Changes to a helical minibinder against a Ku protein

The target is the Ku protein from Hyphomicrobiales.

Target sequence: MAPRPFWKGYLKLSLVTCPVALTPAVTESEKLRFHTLDRKTGHRVVSRYVDAESGEPVEKDEQAKGYPRGEKDYVLLEDDELEAIRLESAHTIDIETFAPASDIDWIWYDRPHYLTPDDPVGEEAFAVIRDAMRSTRTVGVARLVLHAHERAVMLEPRDKGVVLWTLRYGDELRDRF

Starting binder sequence: SAEELIARLEQNFVLALEEFHAYVQLIEEAGDDSGEARRRKQELRDKASRAFQRMRAEVRASQ

Co-folded model of the target and the binder:
């Protein structure tokens, strides 16, 4: 079964707008992370949710997300409702410029994602951009707009697709170009 | 200046890509799979590709 896309949105260059899907190239379980340990034993610790009124533990299958409707009054949301909200979020990748691939230091690379076109018309323009970057050994420098935040990203042609790299030092990258 | 030329060449690429994209939308909506449509699409694709290459060549020349 193919992995579920992380999000859907648009790749934009001026008036050219291509529906695209973004899929993580690395699973969450492969990320480097630290673990919290009990200092005395060296064993891992766990955290638990407890009911704020009773103090009793709440099992995972009894936990739910609630949206406020008033003071201490909530509307409970099911998992499929939460997932629909995430999928309907609009996201754009605004291409700002193109740069030689050699200009982007590997230390700036954060996380890779696969970027794929999401309709046949968009696929045609997507392929032109990808092939042009490949043939000239260039990458795209773009803005990823997520909710109210912007993140510098790099678009790298890879085989028949494009890899999107989120970048650690986006402000410094923009100053260079 | 070199910066002005590069900016103009970048705009040429963007306009050529927009023309290609618009034509692909047009023939897709019309269901036009004729040889003439395919040839015109290829011409516009090649035009956009050449415009990109021209822009990148000028950037390299200015470095």
């Amino acid at each position: 079964m193919a992995p579920r896309p992380f999000w859907k949105g648009y790749l934009k260059l001026s008036l050219v707008t291509c529906p695209v899907a973004l899929t993580p190239a690395v699973t969450e379980s492969e990320k480097l992370r630290f673990h919290t340990l009990d200092r005395k034993t060296g064993h891992r610790v766990v955290s638990r949710y407890v009911d704020a009124e009773s103090g009793e533990p709440v099992e995972k299958d009894e936990q739910a997300k609630g949206y406020p409707r008033g003071e201490k009054d909530y509307v409970l949301l099911e998992d499929d409702e939460l997932e629909a909200i995430r999928l309907e979020s609009a996201h754009t990748i605004d291409i700002e410029t193109f740069a030689p691939a050699s200009d982007i230091d590997w230390i700036w690379y954060d996380r890779p994602h696969y970027l794929t076109p999401d309709d046949p018309v968009g696929e045609e323009a997507f392929a032109v951009i990808r092939d042009a970057m490949r043939s000239t050994r260039t990458v795209g420098v773009a803005r990823l707009v997520l909710h109210a935040h912007e993140r510098a990203v790099m678009l790298e042609p890879r085989d028949k697709g494009v890899v999107l790299w989120t970048l650690r030092y986006g402000d410094e990258l923009r100053d260079r170009f | 200046s070199a910066e002005e030329l590069i900016a103009r060449l970048e705009q040429n690429f963007v306009l050529a890509l927009e023309e290609f994209h618009a034509y692909v939308q047009l023939i897709e909506e019309a269901g036009d799979d004729s040889g003439e449509a395919r040839r015109r699409k290829q011409e516009l694709r090649d035009k956009a590709s050449r415009a990109f290459q021209r822009m990148r060549a000028e950037v390299r020349a200015s470095q």

Every complex described here is a computed model, and every binding outcome is a prediction drawn from such models rather than a measurement.

1. H21Y, in the binder's first helix, leaves predicted affinity about where it is, and the starting design remains the reference. The histidine rests against target V16. Tyrosine keeps that contact, extends to target V121 and A125, and forms a hydrogen bond with the backbone of target T17, while binder E18 loses its packing against V16. The site appears to have room for a larger ring, but the added contacts bring no net benefit.

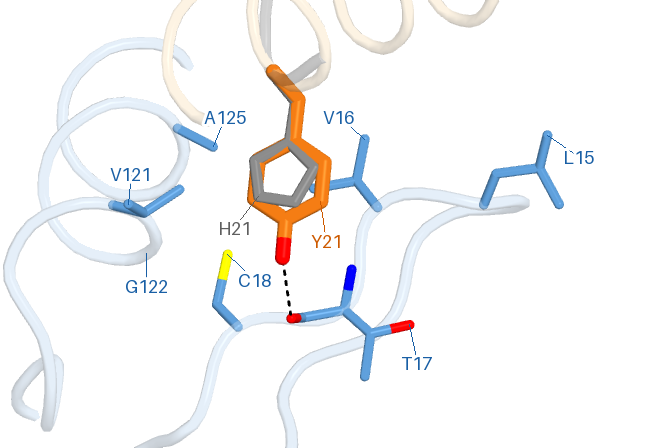
H21Y near target V16, T17, V121 and A125, with the old side chain in gray, the new one in orange and target residues in blue. Only one of the repeated predictions is pictured each time, with dashes for its possible hydrogen bonds; a bond that most other predictions lack is treated as absent in the text.

2. F20H, also in the first helix, is predicted to impair binding and is set aside. Phenylalanine lies across E124 and V128 on a target helix, whereas histidine meets only E124. New packing elsewhere, of binder L17 against target L13 and binder K41 against target E124, does not compensate. The smaller, more polar ring probably makes a poorer cover for the nonpolar valine.

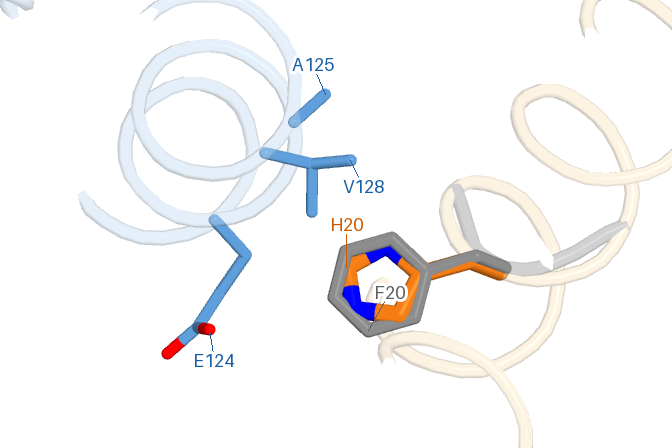
F20H beside target E124, A125 and V128.

3. With K41H, in the second helix, predicted binding is essentially unchanged, so the reference keeps its lysine. That lysine forms a salt bridge with target E124, and histidine replaces the bridge with a hydrogen bond to the same residue. This suggests that a polar partner able to reach the carboxylate can serve here without a full positive charge.

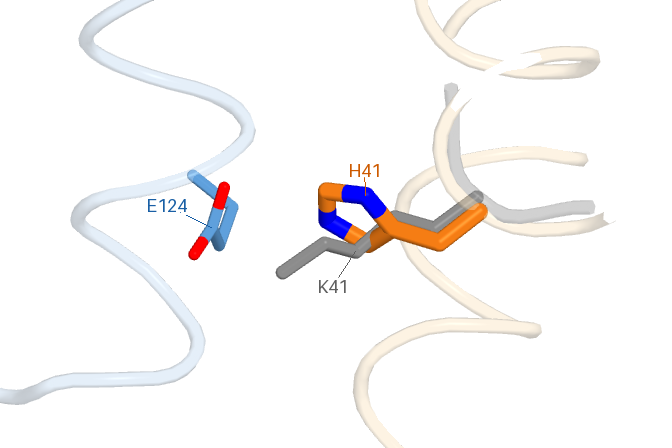
K41H and target E124.

4. L17F, in the first helix, brings a large predicted loss and is not kept. Leucine sits among target V16, V128 and I129. Phenylalanine touches these as well as target L13 and A125, but the binder shifts on the target and its V14 loses contact with L13. A likely reading is that the rigid ring is too bulky for this hydrophobic site and fits only by displacing its surroundings.

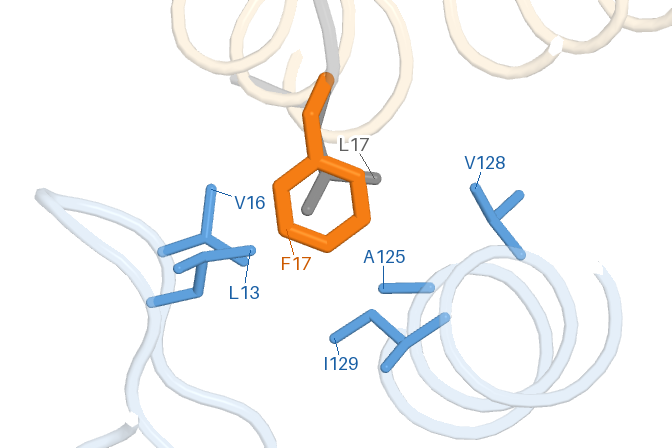
L17F among target L13, V16, A125, V128 and I129.

5. E28S, late in the first helix, gives a predicted gain, and this variant becomes the reference. Glutamate lies against target V121, which the short serine scarcely reaches, while binder F20 and H21 both gain packing against target A125. Removing a carboxylate from a nonpolar patch, about a helical turn from the acidic target E124, may let the neighboring rings settle more closely.

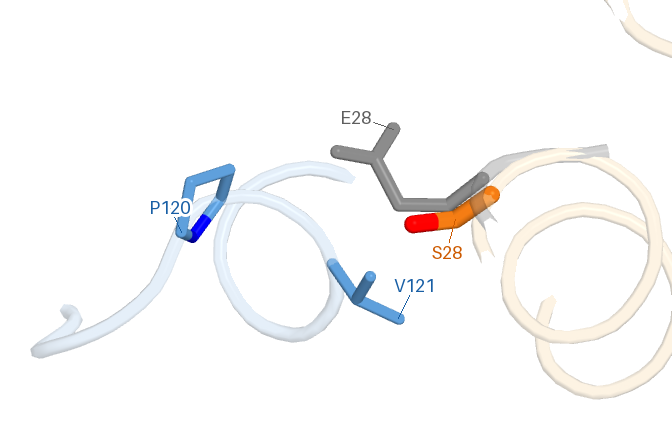
E28S next to target P120 and V121.

6. L17F, now made alongside S28, is again expected to hurt, and leucine stays. In this reference the leucine already reaches target A125 in addition to V16, V128 and I129, so the ring adds only target L13. Meanwhile binder F13 parts from target F98, binder V14 from target L13, and binder F20 from target A125. Extra bulk at this position seems to come at the expense of the neighbors' packing.

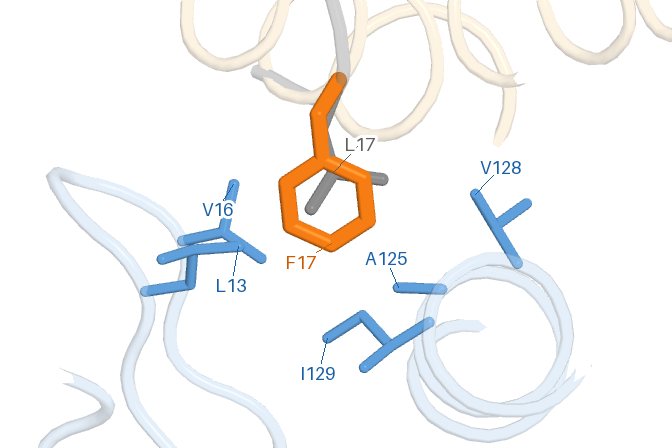
L17F in the S28 background, with target L13, V16, A125, V128 and I129.

7. Predicted affinity falls with K41N, which is not carried forward. The lysine's salt bridge to target E124 gives way to a marginal contact, and although binder R45 now pairs with E124, that does not make up the difference. Since histidine holds a hydrogen bond here and is tolerated, asparagine is probably just too short to engage the carboxylate.

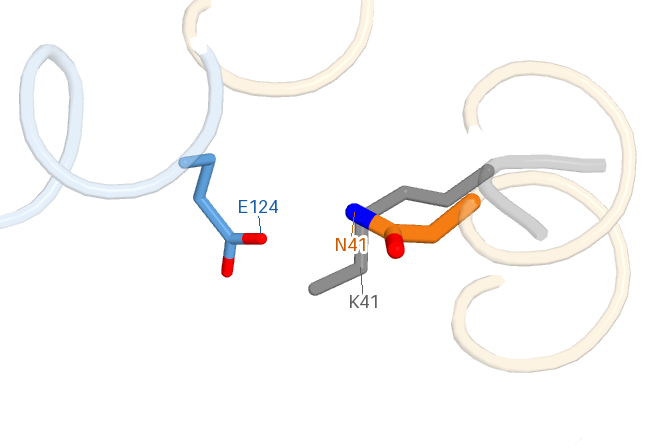
K41N and target E124.

8. F13Y, in the first helix, is predicted to impair binding severely, so the reference stands. Phenylalanine nestles against target L13 and F98. In the variant the binder adopts a different pose, with tyrosine against target W106 and hydrogen bonded to target R168. The added hydroxyl may be hard to accommodate in the original nonpolar site. The new contacts belong to another arrangement of the complex and cannot be read as additions to the old interface.

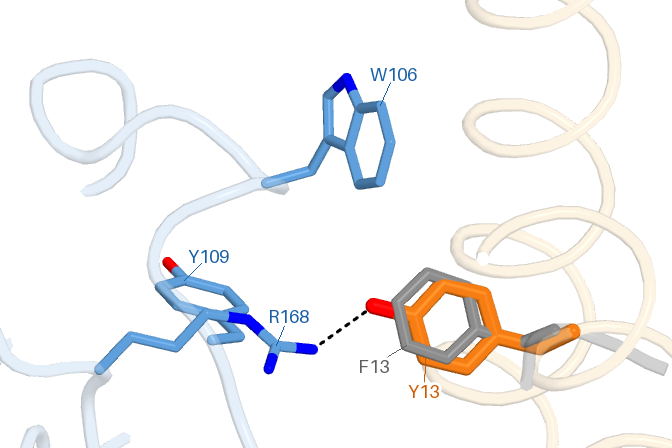
F13Y with the old binder laid onto the new pose, near target W106, Y109 and R168.

9. S28Y makes no appreciable difference to predicted affinity, and serine is retained. Where serine only grazes target V121, tyrosine lies against both P120 and V121 of the target. A small and a large neutral residue thus fare alike, which suggests that the earlier gain at this position owes more to removing glutamate than to shrinking the side chain.

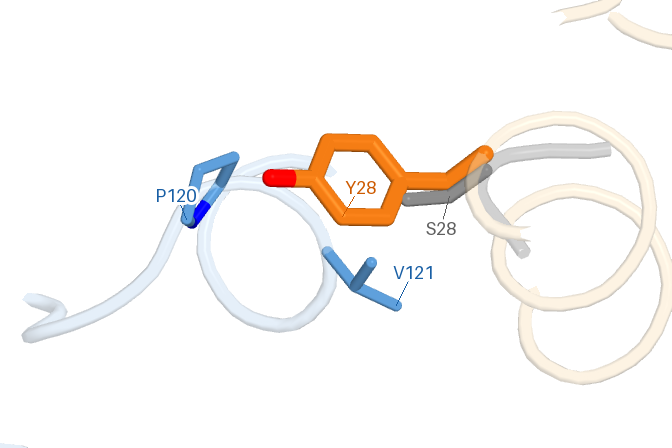
S28Y next to target P120 and V121.

10. L17I produces a predicted loss and is dropped. Isoleucine preserves the contacts with target V128 and I129 but gives up those with V16 and A125. The two side chains match in size and are similarly hydrophobic, so shape is the likely cause: isoleucine branches close to the backbone, whereas leucine branches farther out and can span the gap between the target's strand and helix.

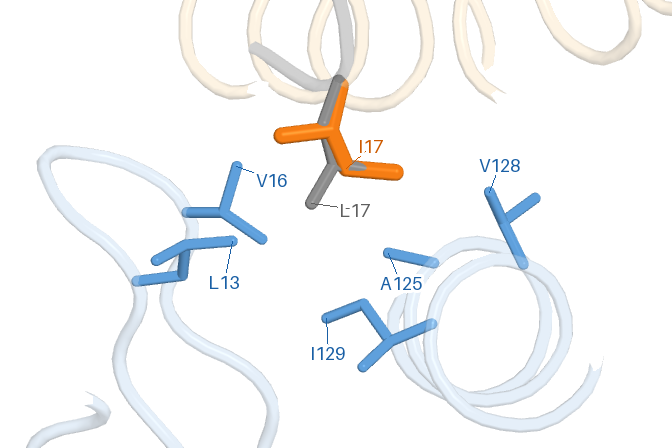
L17I among target L13, V16, A125, V128 and I129.

11. With E10R, in the first helix, predicted affinity falls sharply, and the reference keeps its glutamate. That residue forms a hydrogen bond with T97 on a target strand, while arginine only brushes target E96 and T97. The lost bond and the reversed charge may both contribute, but so modest a difference in contacts does not explain the size of the loss.

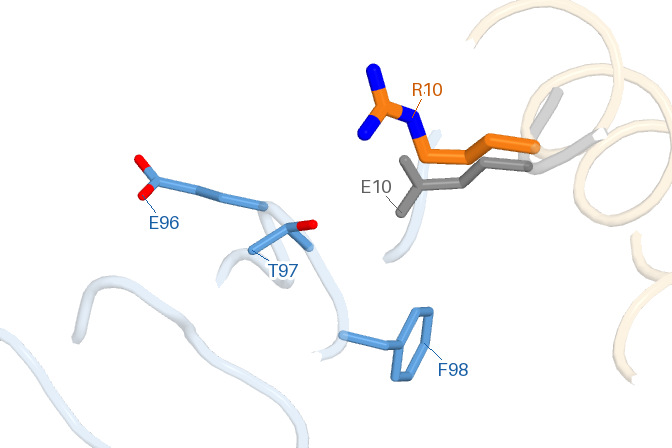
E10R beside target E96, T97 and F98.

12. F52L, in the second helix, is expected to hurt greatly and is not adopted. Phenylalanine occupies a broad site formed by target F98, A132, M133, T136 and T138. With leucine the binder docks differently, and the new side chain meets target W106 instead. Hydrophobic character alone appears insufficient here, and the volume and flat face of the ring may be what anchors this helix.

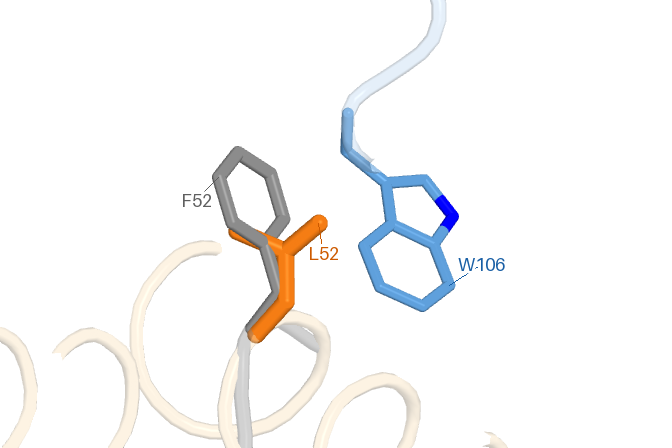
F52L with the old binder laid onto the new pose, near target W106.

13. The first-helix change E18V is predicted to impair binding, leaving the reference as it is. Glutamate forms hydrogen bonds with target S14 and the backbone of target L15, and also lies against L15 and V16. Valine retains the packing but has no side-chain group for hydrogen bonding. The loss therefore points to the polar links with this target loop as a useful part of the interface.

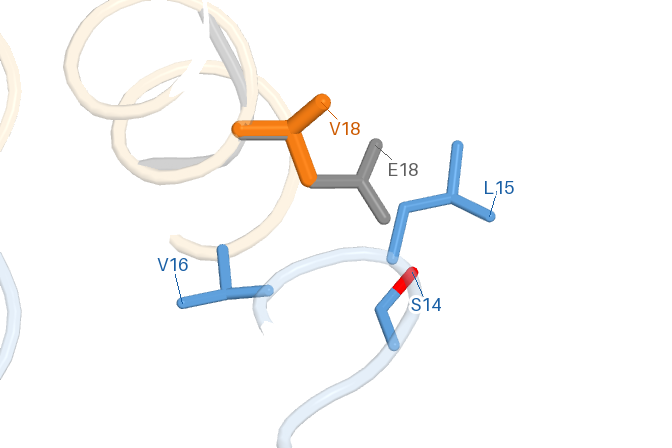
E18V against target S14, L15 and V16.

14. R56F, late in the second helix, yields neither a predicted gain nor a loss, and is not taken up. Arginine contacts target P100, T136 and T138 and forms a hydrogen bond with T138. Phenylalanine forfeits the bond while extending the packing to target F98 and A99. The wider nonpolar contact may roughly offset the missing polar one.

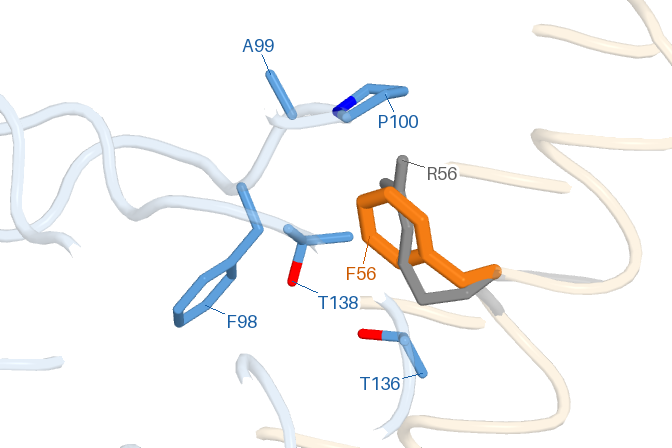
R56F among target F98, A99, P100, T136 and T138.

15. Predicted affinity rises with R56M, which joins E28S in the new reference. Methionine gives up arginine's hydrogen bond and lies against target F98, A99, P100, T136 and T138. Binder V59 and R60 also come to rest on target P100, and binder R45 moves its salt bridge from target D131 to E124. Phenylalanine touches the same residues as methionine without a gain, so direct contacts do not explain the difference. A flexible, uncharged chain may allow the end of the helix to sit closer.

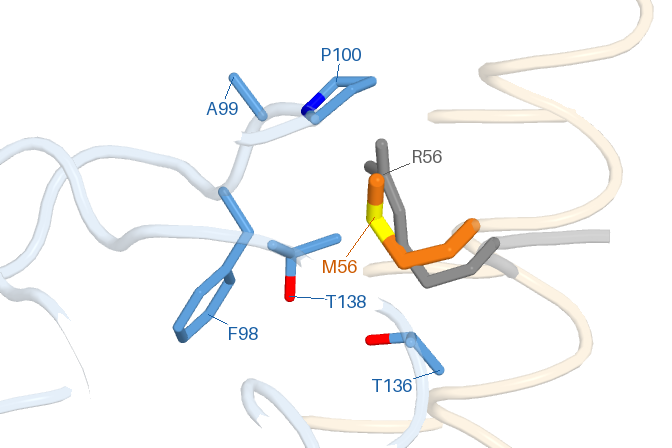
R56M among target F98, A99, P100, T136 and T138.

16. E10Y is predicted to be about neutral for binding, and glutamate stays. In the present reference, glutamate makes only glancing contact with target E96 and T97. Tyrosine forms a hydrogen bond with the backbone of target E96 and leans on target F98, to no evident advantage. An acidic residue thus seems dispensable, at least in this background, and the earlier loss may reflect something particular to arginine.

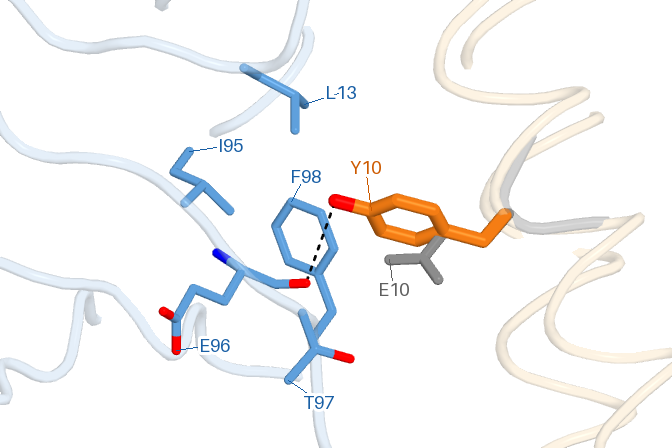
E10Y near target L13, I95, E96, T97 and F98.

17. After M56H, predicted affinity holds roughly level, and methionine remains in the reference. Of methionine's partners, histidine keeps only target T136. Binder R60 also loses its contact with target P100 and its hydrogen bonds to the backbone of target T136 and R137. Binder E10, however, gains packing and a hydrogen bond with target T97, and a bond to the backbone of target F98. These gains may balance the losses, so broad packing at position 56 does not appear essential.

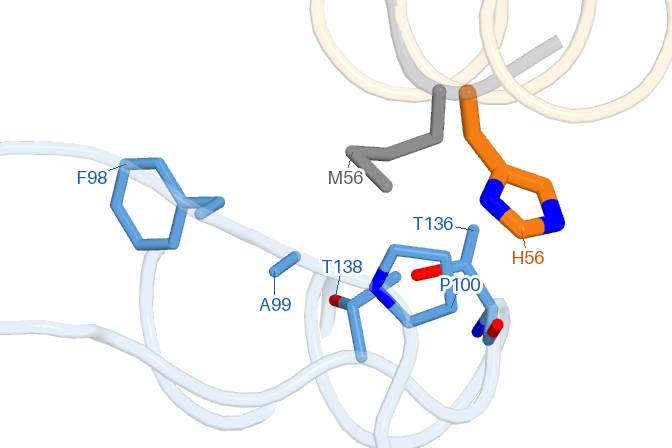
M56H among target F98, A99, P100, T136 and T138.

18. H21F is expected neither to help nor to hurt, and the reference is unchanged. Histidine contacts target V16 and A125, and phenylalanine adds target V121. Together with the tyrosine variant, this suggests that the position accepts aromatic rings of differing polarity and gains little from a longer reach.

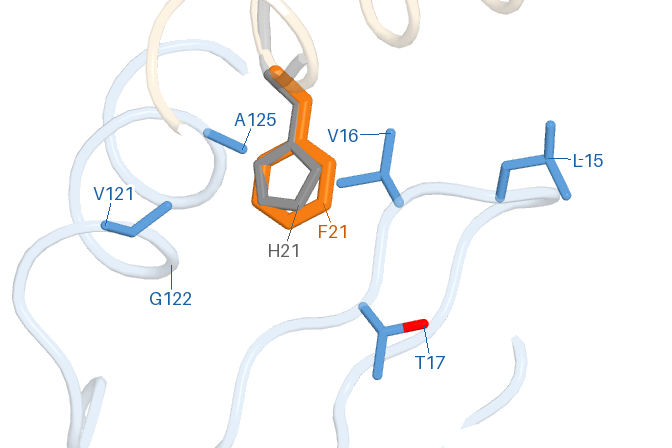
H21F near target V16, V121 and A125.

The best design overall carries E28S and R56M. It shows a large predicted gain over the starting binder, and its interface is modeled with confidence.

Final binder sequence: SAEELIARLEQNFVLALEEFHAYVQLISEAGDDSGEARRRKQELRDKASRAFQRMMAEVRASQ

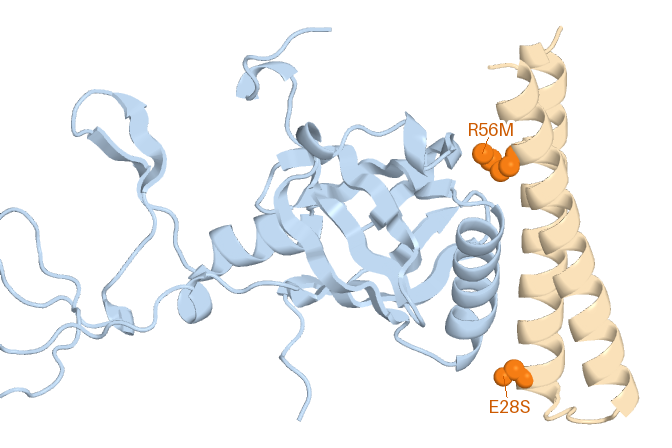
The whole final complex, with the target in pale blue, the binder in pale orange and the side chains changed by E28S and R56M as orange spheres.

Against this target, the predictions favor a closely fitted hydrophobic core built on binder F13, L17, F20 and F52. They favor phenylalanine at 13 against target L13 and F98, leucine at 17 among target V16, A125, V128 and I129, phenylalanine at 20 over target V128, and phenylalanine at 52 between target F98 and the helix bearing A132, M133 and T136. Even conservative changes are best avoided here: an added hydroxyl at 13, a ring or earlier branching at 17, a polar ring at 20 and a smaller aliphatic chain at 52 all bring predicted losses.

Around that core, the models favor glutamate at binder position 18, bonded to the target loop at S14 and L15, and a side chain at 41 that reaches target E124, as lysine and histidine do. Valine at 18, asparagine at 41 and especially arginine at 10 are expected to hurt, while position 21 accepts any of the rings tried.

The predicted gains lie toward the edges of the interface. Binder position 28, beside target V121, does better with a neutral residue than with glutamate. At binder position 56, near target P100 and T136, methionine is favored over arginine, with histidine about equal to methionine and phenylalanine no better than arginine. Throughout, touching more of the target is not enough to raise predicted affinity, and the favored side chains are those that leave the packing of the core intact.